# An antibody Fv against a gene transfer agent protein

The target was a gene transfer agent family protein from Hyphomicrobiales: MINPHKGEVAFTADERRYVLHYSIDAICALEESAGKGFPALVQEMADPDKMSVSLLRKVLWAGLREHHPDLTLKDAGELILGAGGMVGLFPHIERAIAAAFPAATESGDARPQ

The starting antibody Fv was: VH: QVQLQESGPGLVKPSETLSLTCTVSGFSISSNSVHWVRQAPGKGLEWLGVIFAGIFTNYNTPFTSRLTISVDTSKNQFSLKLSSVTAADTAVYYCARLDGDDFSHWGQGTLVTVSS VL: EIVLTQSPDFQSVTPKEKVTITCRASQSRDFLLHWYQQKPDQSPKLLIKHVSTLESGIPSRFSGSGSGTDFTLTINSLEAEDAATYYCQQSYFLKMTFGQGTKLEIK

The site comprised two largely helical stretches of the target, Phe38 to Met51 and Met86 to Ala103, each ending in a loop. Below, binder residues carry the label heavy or light, and unlabelled residues are the target's. Numbering is sequential along each chain. All structures and binding outcomes here came from computation, and none was measured. Each round altered the baseline, the best design up to that point.

## The hydrophobic face and its borders

Round 1 combined heavy T57H and L98E with light L32I and L94N. Heavy Thr57 had made a backbone hydrogen bond to Gln43, light Leu32 had rested on Val87, and the other two leucines had grazed Glu94. The binder bearing these substitutions was predicted to engage the target far less tightly than the baseline. No reliable pose emerged, so no single cause could be identified.

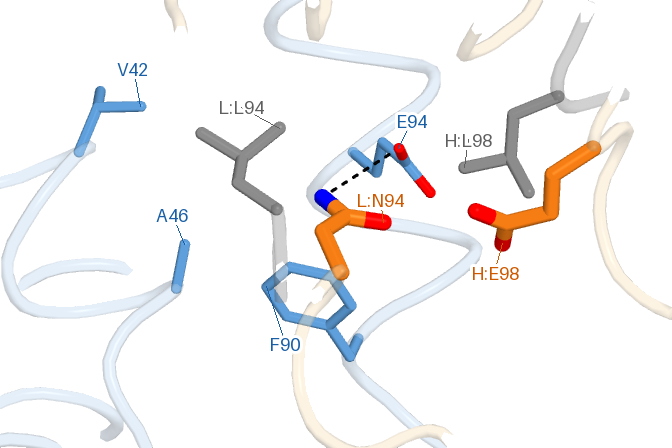
Light L94N and heavy L98E are shown with Val42, Ala46, Phe90 and Glu94, with old side chains gray, new ones orange and target residues blue. Only one of the repeated predictions is pictured each time, with dashes for its possible hydrogen bonds; the text counts only contacts that most of the models share.

Round 2 paired heavy S30K with light F93L. The serine had brushed Ala98 and Ala99, while the phenylalanine had lain against Met45, Ala46, Phe90 and Glu94. Predicted affinity worsened sharply. The complex could not be modelled confidently, but leucine may have filled the ring's space poorly.

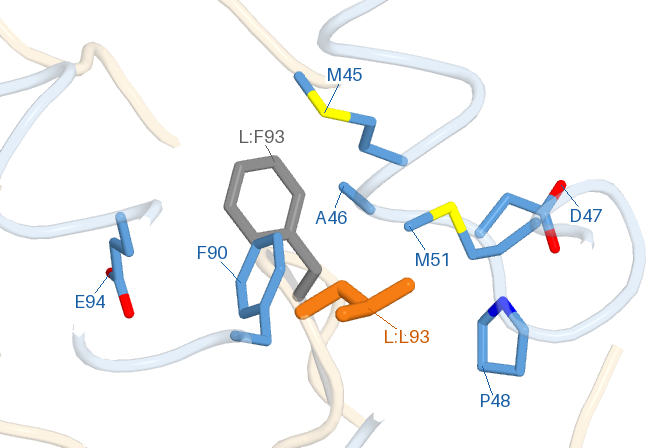
Light F93L is shown with Met45, Ala46, Phe90 and Glu94.

Round 3 replaced the same ring through light F93R and added heavy F27M, at a position without steady target contact. Set against the baseline, this variant was a much weaker predicted binder. Its placement was uncertain; burying a charge among hydrophobic residues was a plausible cost.

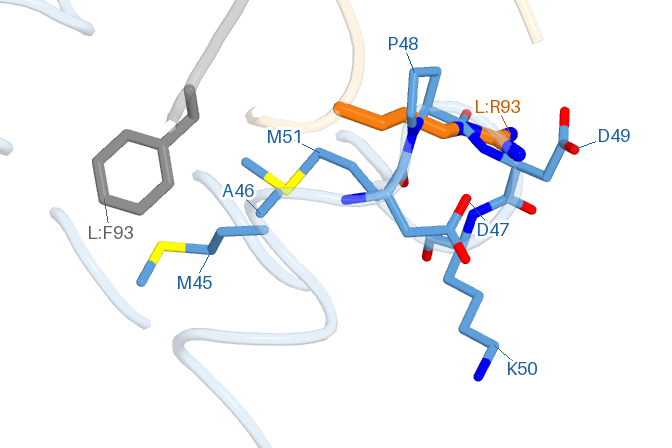
Light F93R is overlaid on the earlier pose, with Met45 through Met51.

Round 4 made heavy F56L and light Y92L. The phenylalanine had covered Phe38, Pro39, Val42 and Phe101, and the tyrosine Ala46, Pro48, Met51 and Phe90. The resulting binder was expected to hold the target far less tightly. It had no dependable pose, perhaps because leucines could not replace two broad aromatic surfaces.

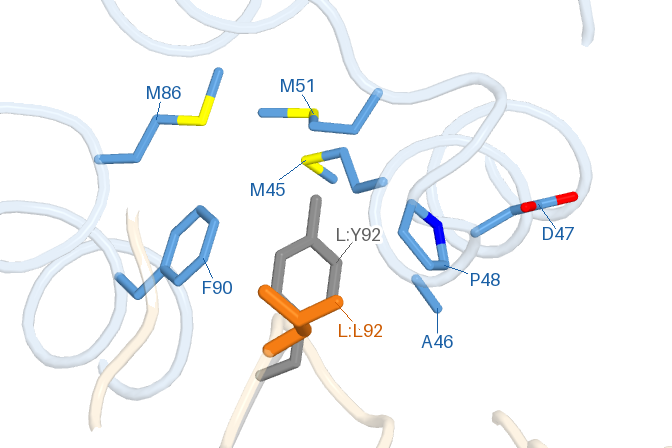
Light Y92L is shown with Ala46, Pro48, Met51 and Phe90.

Round 5 tested heavy N58R alone, where asparagine had only skimmed Gln43 and Ala46. Computed affinity fell steeply, and the starting design remained the baseline. No trustworthy pose was found, but arginine's length or charge probably suited this border poorly. Even a lightly touching position could thus be sensitive.

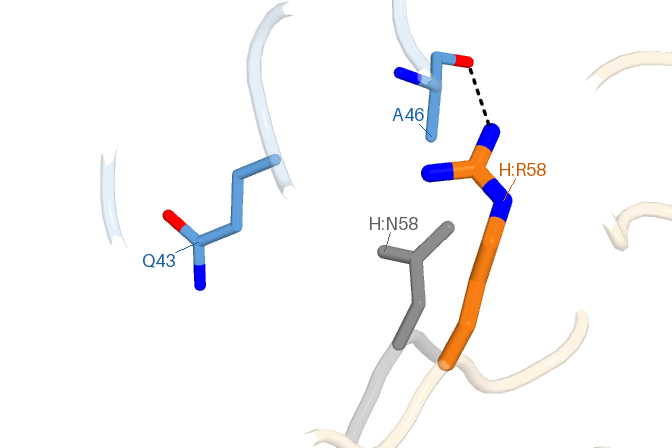
Heavy N58R is shown with Gln43 and Ala46.

## Heavy CDR3 and the light-chain loops

Round 6 introduced heavy G100L, where glycine had made only glancing contact with Glu94 and Arg95. The variant was a stronger predicted binder and became the baseline. The pose shifted, and the leucine settled against Phe90, Pro91 and Glu94. It likely buried helix surface that glycine, lacking a side chain, had left open.

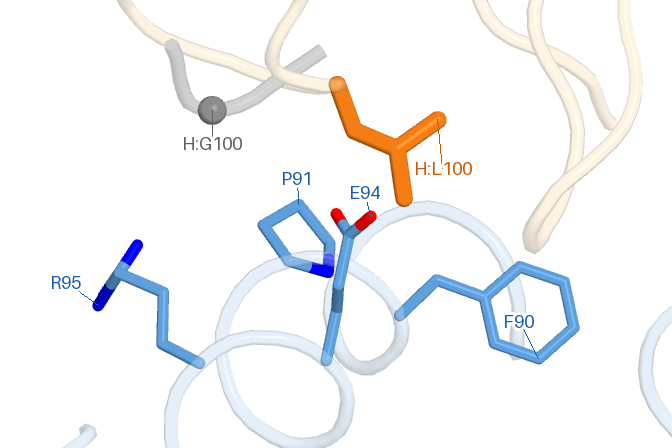
Heavy G100L is shown with Phe90, Pro91, Glu94 and Arg95.

Round 7 combined heavy A53W and N58S with light Y92V and F93I. The alanine had touched Ala98 and Phe101, the asparagine had skimmed Gln43 and Ala46, and both rings had contacts including Ala46 and Phe90. This binder was modelled as engaging far less tightly. Its pose was unresolved; lost aromatic packing or crowding by tryptophan could have contributed.

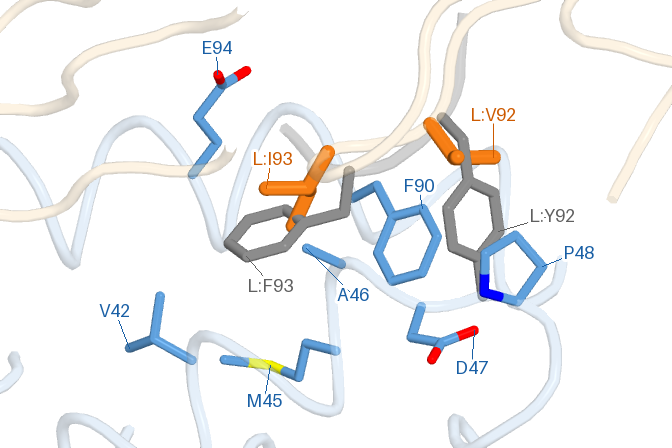
Light F93I and Y92V are overlaid on the earlier pose, with Met45, Ala46, Pro48 and Phe90.

Round 8 made heavy N32D and L98F with light R29V and K95L. The asparagine had grazed Ala98, and the leucine had lacked a steady partner. Both light-chain residues had leaned on Pro48, the arginine also hydrogen-bonding to its backbone. Predicted affinity dropped greatly. Without a credible pose, the contacts could not explain why.

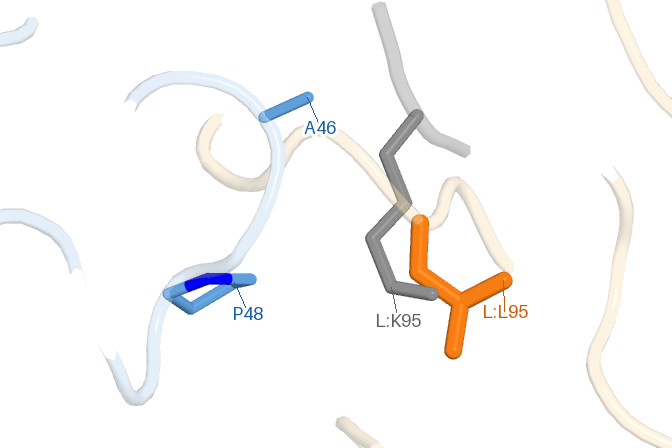
Light K95L is overlaid on the earlier pose, with Ala46 and Pro48.

Round 9 paired light R29D and F93Y, altering the arginine on Pro48 and the ring against Met45 and Phe90. The variant was computed to be a far weaker binder. Its position was uncertain, though the aspartate may have repelled Asp49, or the added hydroxyl may have been hard to bury.

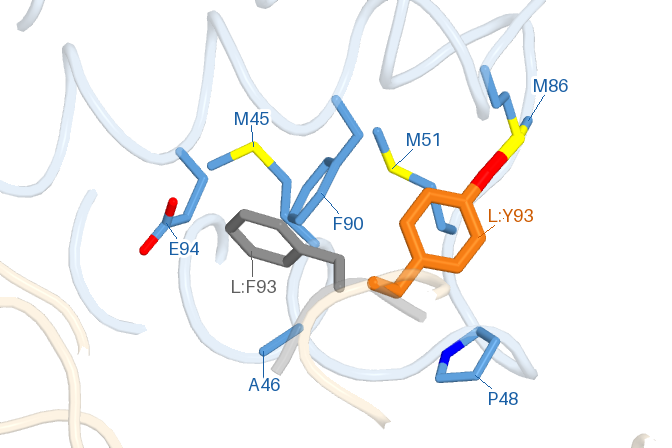
Light F93Y is shown with Met45, Ala46, Phe90 and Glu94.

## The target loops around Phe101 and Pro48

Round 10 made heavy S30N and D101E. In this baseline the serine had touched Ala103 and hydrogen-bonded to its backbone, while the aspartate had rested on Pro91. The binder bearing both was predicted to engage more tightly, and both were carried forward. The asparagine only brushed Ala98 and Phe101 through Ala103, and the glutamate stayed on Pro91, so the contacts offered no clear reason.

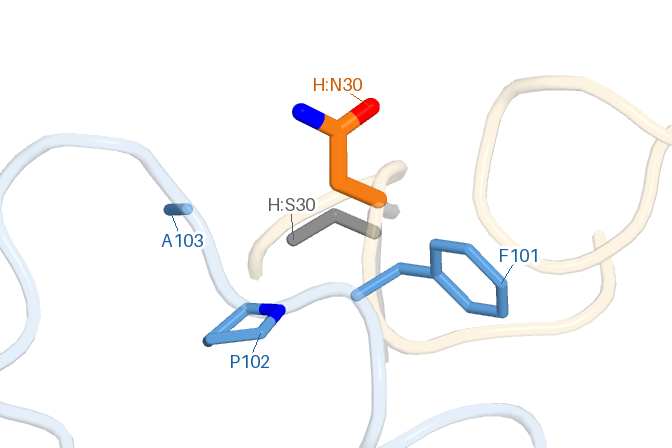
Heavy S30N is shown with Phe101, Pro102 and Ala103.

Round 11 combined heavy N32L, F56M, T57F and N58M. The phenylalanine had covered Phe38, Pro39, Val42 and Phe101, the threonine had bonded to Gln43, and both asparagines had made marginal contacts. Modelled affinity worsened. In a shifted pose, heavy Phe57 reached Gly108 and Asp109, and heavy Met58 met Val42, Gln43 and Ala46. However, heavy Met56 kept only Phe38 and Val42, and heavy Leu100 left Phe90 and Pro91. The new contacts apparently did not repay the lost hydrophobic packing.

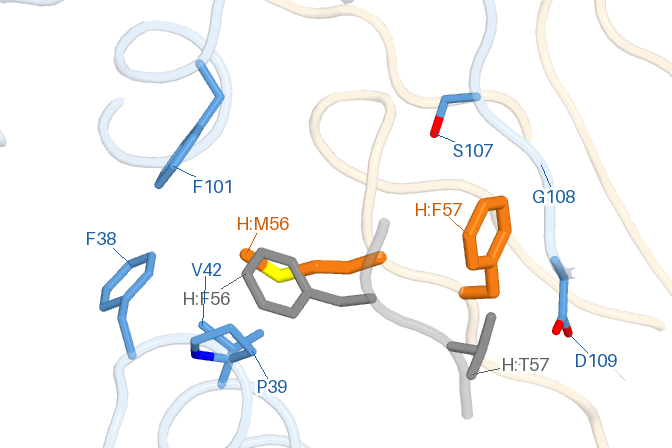
Heavy F56M and T57F are shown with Phe38, Val42, Phe101, Gly108 and Asp109.

Round 12 made heavy N30S and V34L with light R29Y and M96S. The asparagine had brushed the Phe101 loop, and the arginine had bonded to the Pro48 backbone and formed a salt bridge with Asp49. The other two had lacked steady contacts. This variant was a stronger predicted binder and became the baseline. The restored heavy Ser30 hydrogen-bonded to the backbones of Phe101 and Ala103, while light Tyr29 lay on Pro48 and hydrogen-bonded to Asp49. Heavy Glu101 gained Arg95, and light Tyr92 lost Phe90. A better fit to both loops may have helped, but no substitution was isolated.

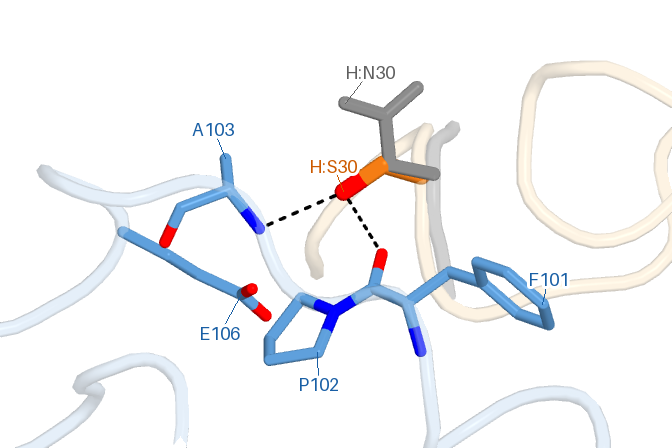
Heavy N30S is shown with Phe101, Pro102, Ala103 and Glu106.

## The Arg95 helix and its surroundings

Round 13 applied the reversions heavy L100G and E101D. The leucine had contacted Phe90, Pro91 and Glu94, and the glutamate Pro91 and Arg95. This binder was expected to engage far less tightly than the baseline. Glycine scarcely reached the helix, aspartate kept only Pro91, and heavy Asp99 lost its salt bridge to Arg95. Together with round 6, this supported the value of the leucine's packing.

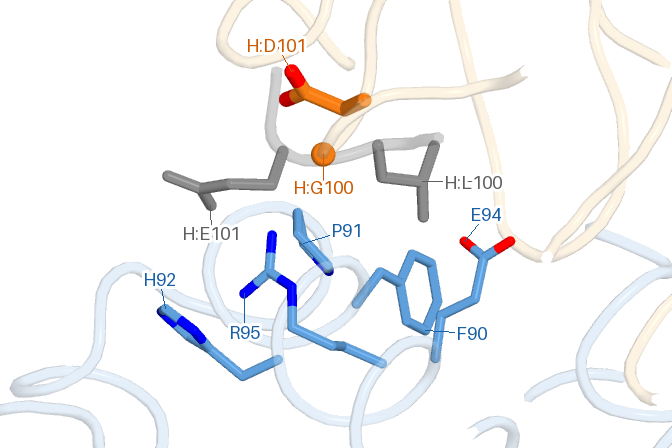
Heavy L100G and E101D are shown with Phe90, Pro91, Glu94 and Arg95.

Round 14 paired heavy F52K and I55F. The phenylalanine had lain along Glu94, Ile97 and Ala98, and the isoleucine against Phe101. Predicted affinity declined severely. No convincing pose emerged; lysine may have been a poor substitute for a flat nonpolar ring, or the new phenylalanine too bulky.

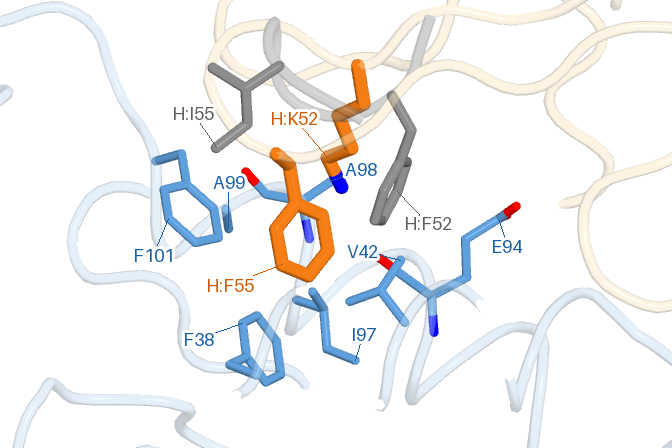
Heavy F52K and I55F are overlaid on the earlier pose, with Glu94, Ile97, Ala98 and Phe101.

Round 15 made heavy D102S and light Y29R. The aspartate had formed a salt bridge with Arg95, and the tyrosine had held Pro48 and Asp49. The variant was a much weaker modelled binder. Neither replacement found a steady partner, heavy Asp99 also lost its Arg95 bridge, and heavy Leu100 left Phe90. Losses on either chain could have mattered.

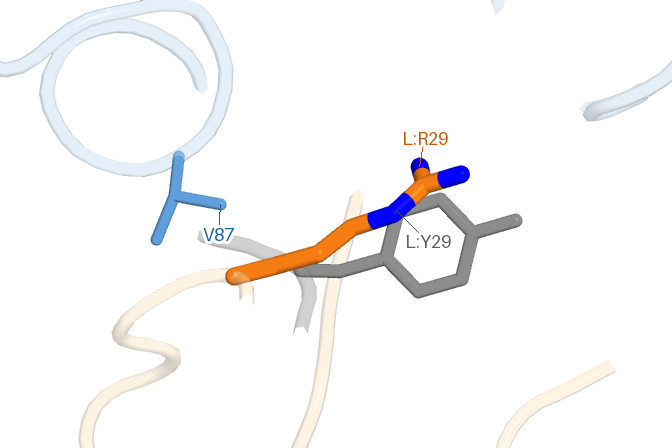
Light Y29R is shown with Val87, with the old binder overlaid on the new pose.

Round 16 changed the same bridging aspartate through heavy D102Y and added light F31P, where phenylalanine had grazed Val87. This binder was predicted to hold far less tightly. The pose moved, neither new residue made lasting contact, and both Arg95 bridges again disappeared. That recurrence suggested the negative charge mattered, although proline may also have distorted its loop.

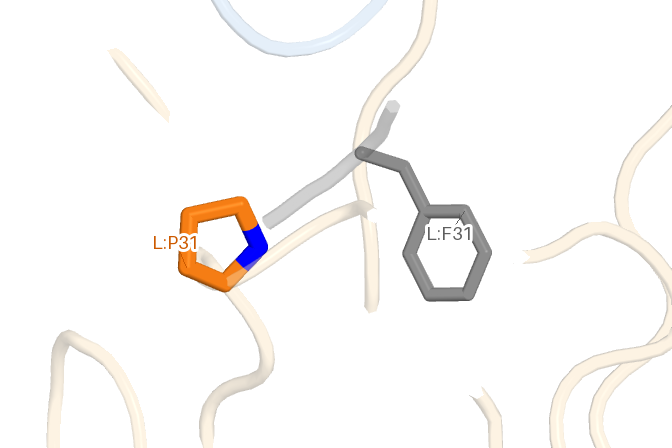
Light F31P is shown with the old binder overlaid on the new pose and no target residue near enough to draw.

Round 17 combined heavy S30L and F56L with light F31Y and F93I. The serine had bonded to the Phe101 loop, light Phe31 had grazed Val87, and the other two rings had covered the patches around Phe38 and Met45. Computed affinity worsened greatly. The pose was unreliable, but losing two well-packed rings and a hydrogen-bonding hydroxyl was a plausible cause.

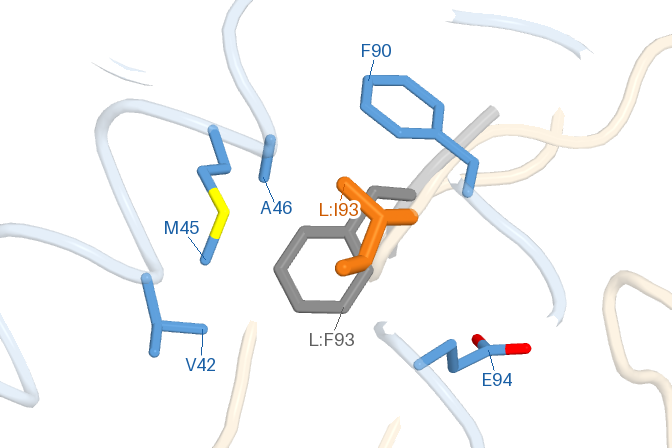
Light F93I is shown with Val42, Met45, Ala46, Phe90 and Glu94.

Round 18 made heavy I55R and E101D with light Y29V and K95L. The isoleucine had touched Phe101, the glutamate Pro91 and Arg95, and both light-chain residues Pro48, with the tyrosine also bonding to Asp49. The variant was a far weaker predicted binder. In a shifted pose, heavy Arg55 and light Leu95 kept the old partners, but light Val29 lost contact. Heavy Asp101 gained an Arg95 salt bridge while heavy Asp99 and heavy Asp102 lost theirs, possibly a poor exchange.

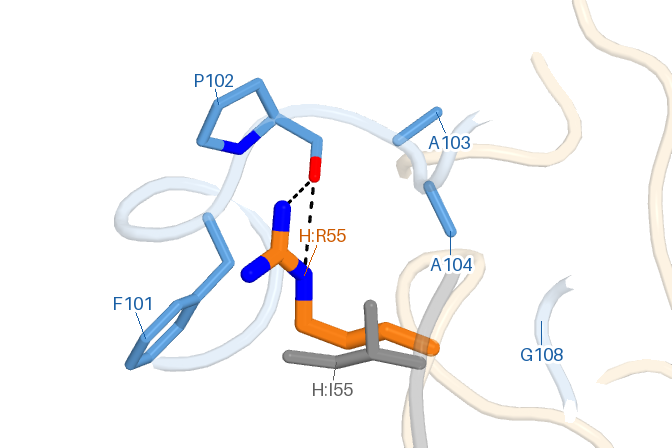
Heavy I55R is shown with Phe101 through Ala104 and Gly108.

## The interface as a whole

The best design came from round 12 and was predicted to bind far better than the start. It carried heavy V34L, G100L and D101E with light R29Y and M96S: VH: QVQLQESGPGLVKPSETLSLTCTVSGFSISSNSLHWVRQAPGKGLEWLGVIFAGIFTNYNTPFTSRLTISVDTSKNQFSLKLSSVTAADTAVYYCARLDLEDFSHWGQGTLVTVSS VL: EIVLTQSPDFQSVTPKEKVTITCRASQSYDFLLHWYQQKPDQSPKLLIKHVSTLESGIPSRFSGSGSGTDFTLTINSLEAEDAATYYCQQSYFLKSTFGQGTKLEIK

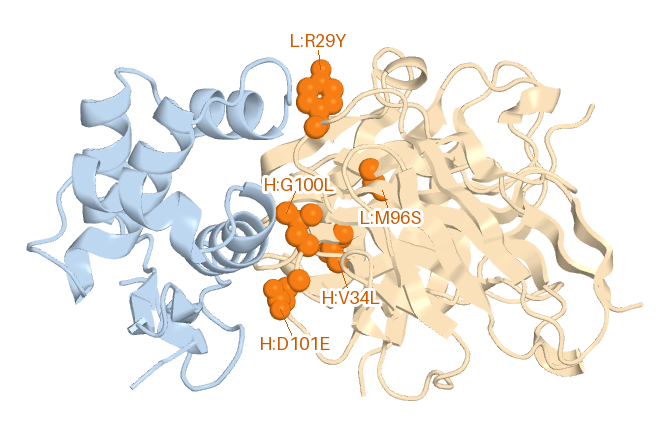
The final complex is shown with the target pale blue, the binder pale orange and side chains that differ from the start as orange spheres.

The predictions favored aromatic rings on the target's hydrophobic surface: heavy Phe52 on Ile97 and Ala98, heavy Phe56 between Phe38 and Phe101, light Tyr92 on Ala46 and Pro48, and light Phe93 against Met45 and Phe90. Every variant replacing one fared worse, although none changed a ring alone.

The clearest preference was for leucine over glycine at heavy 100, against Phe90 and Pro91. Around it, the predictions favored acidic side chains at heavy 99, 101 and 102, facing Arg95. Less certainly, they favored a small hydrogen-bonding serine at heavy 30 and a tyrosine at light 29 for the two target loops.

They argued against arginine at heavy 58, against shrinking or charging the aromatic positions, and against giving up central packing or the Arg95 salt bridges for new contacts elsewhere.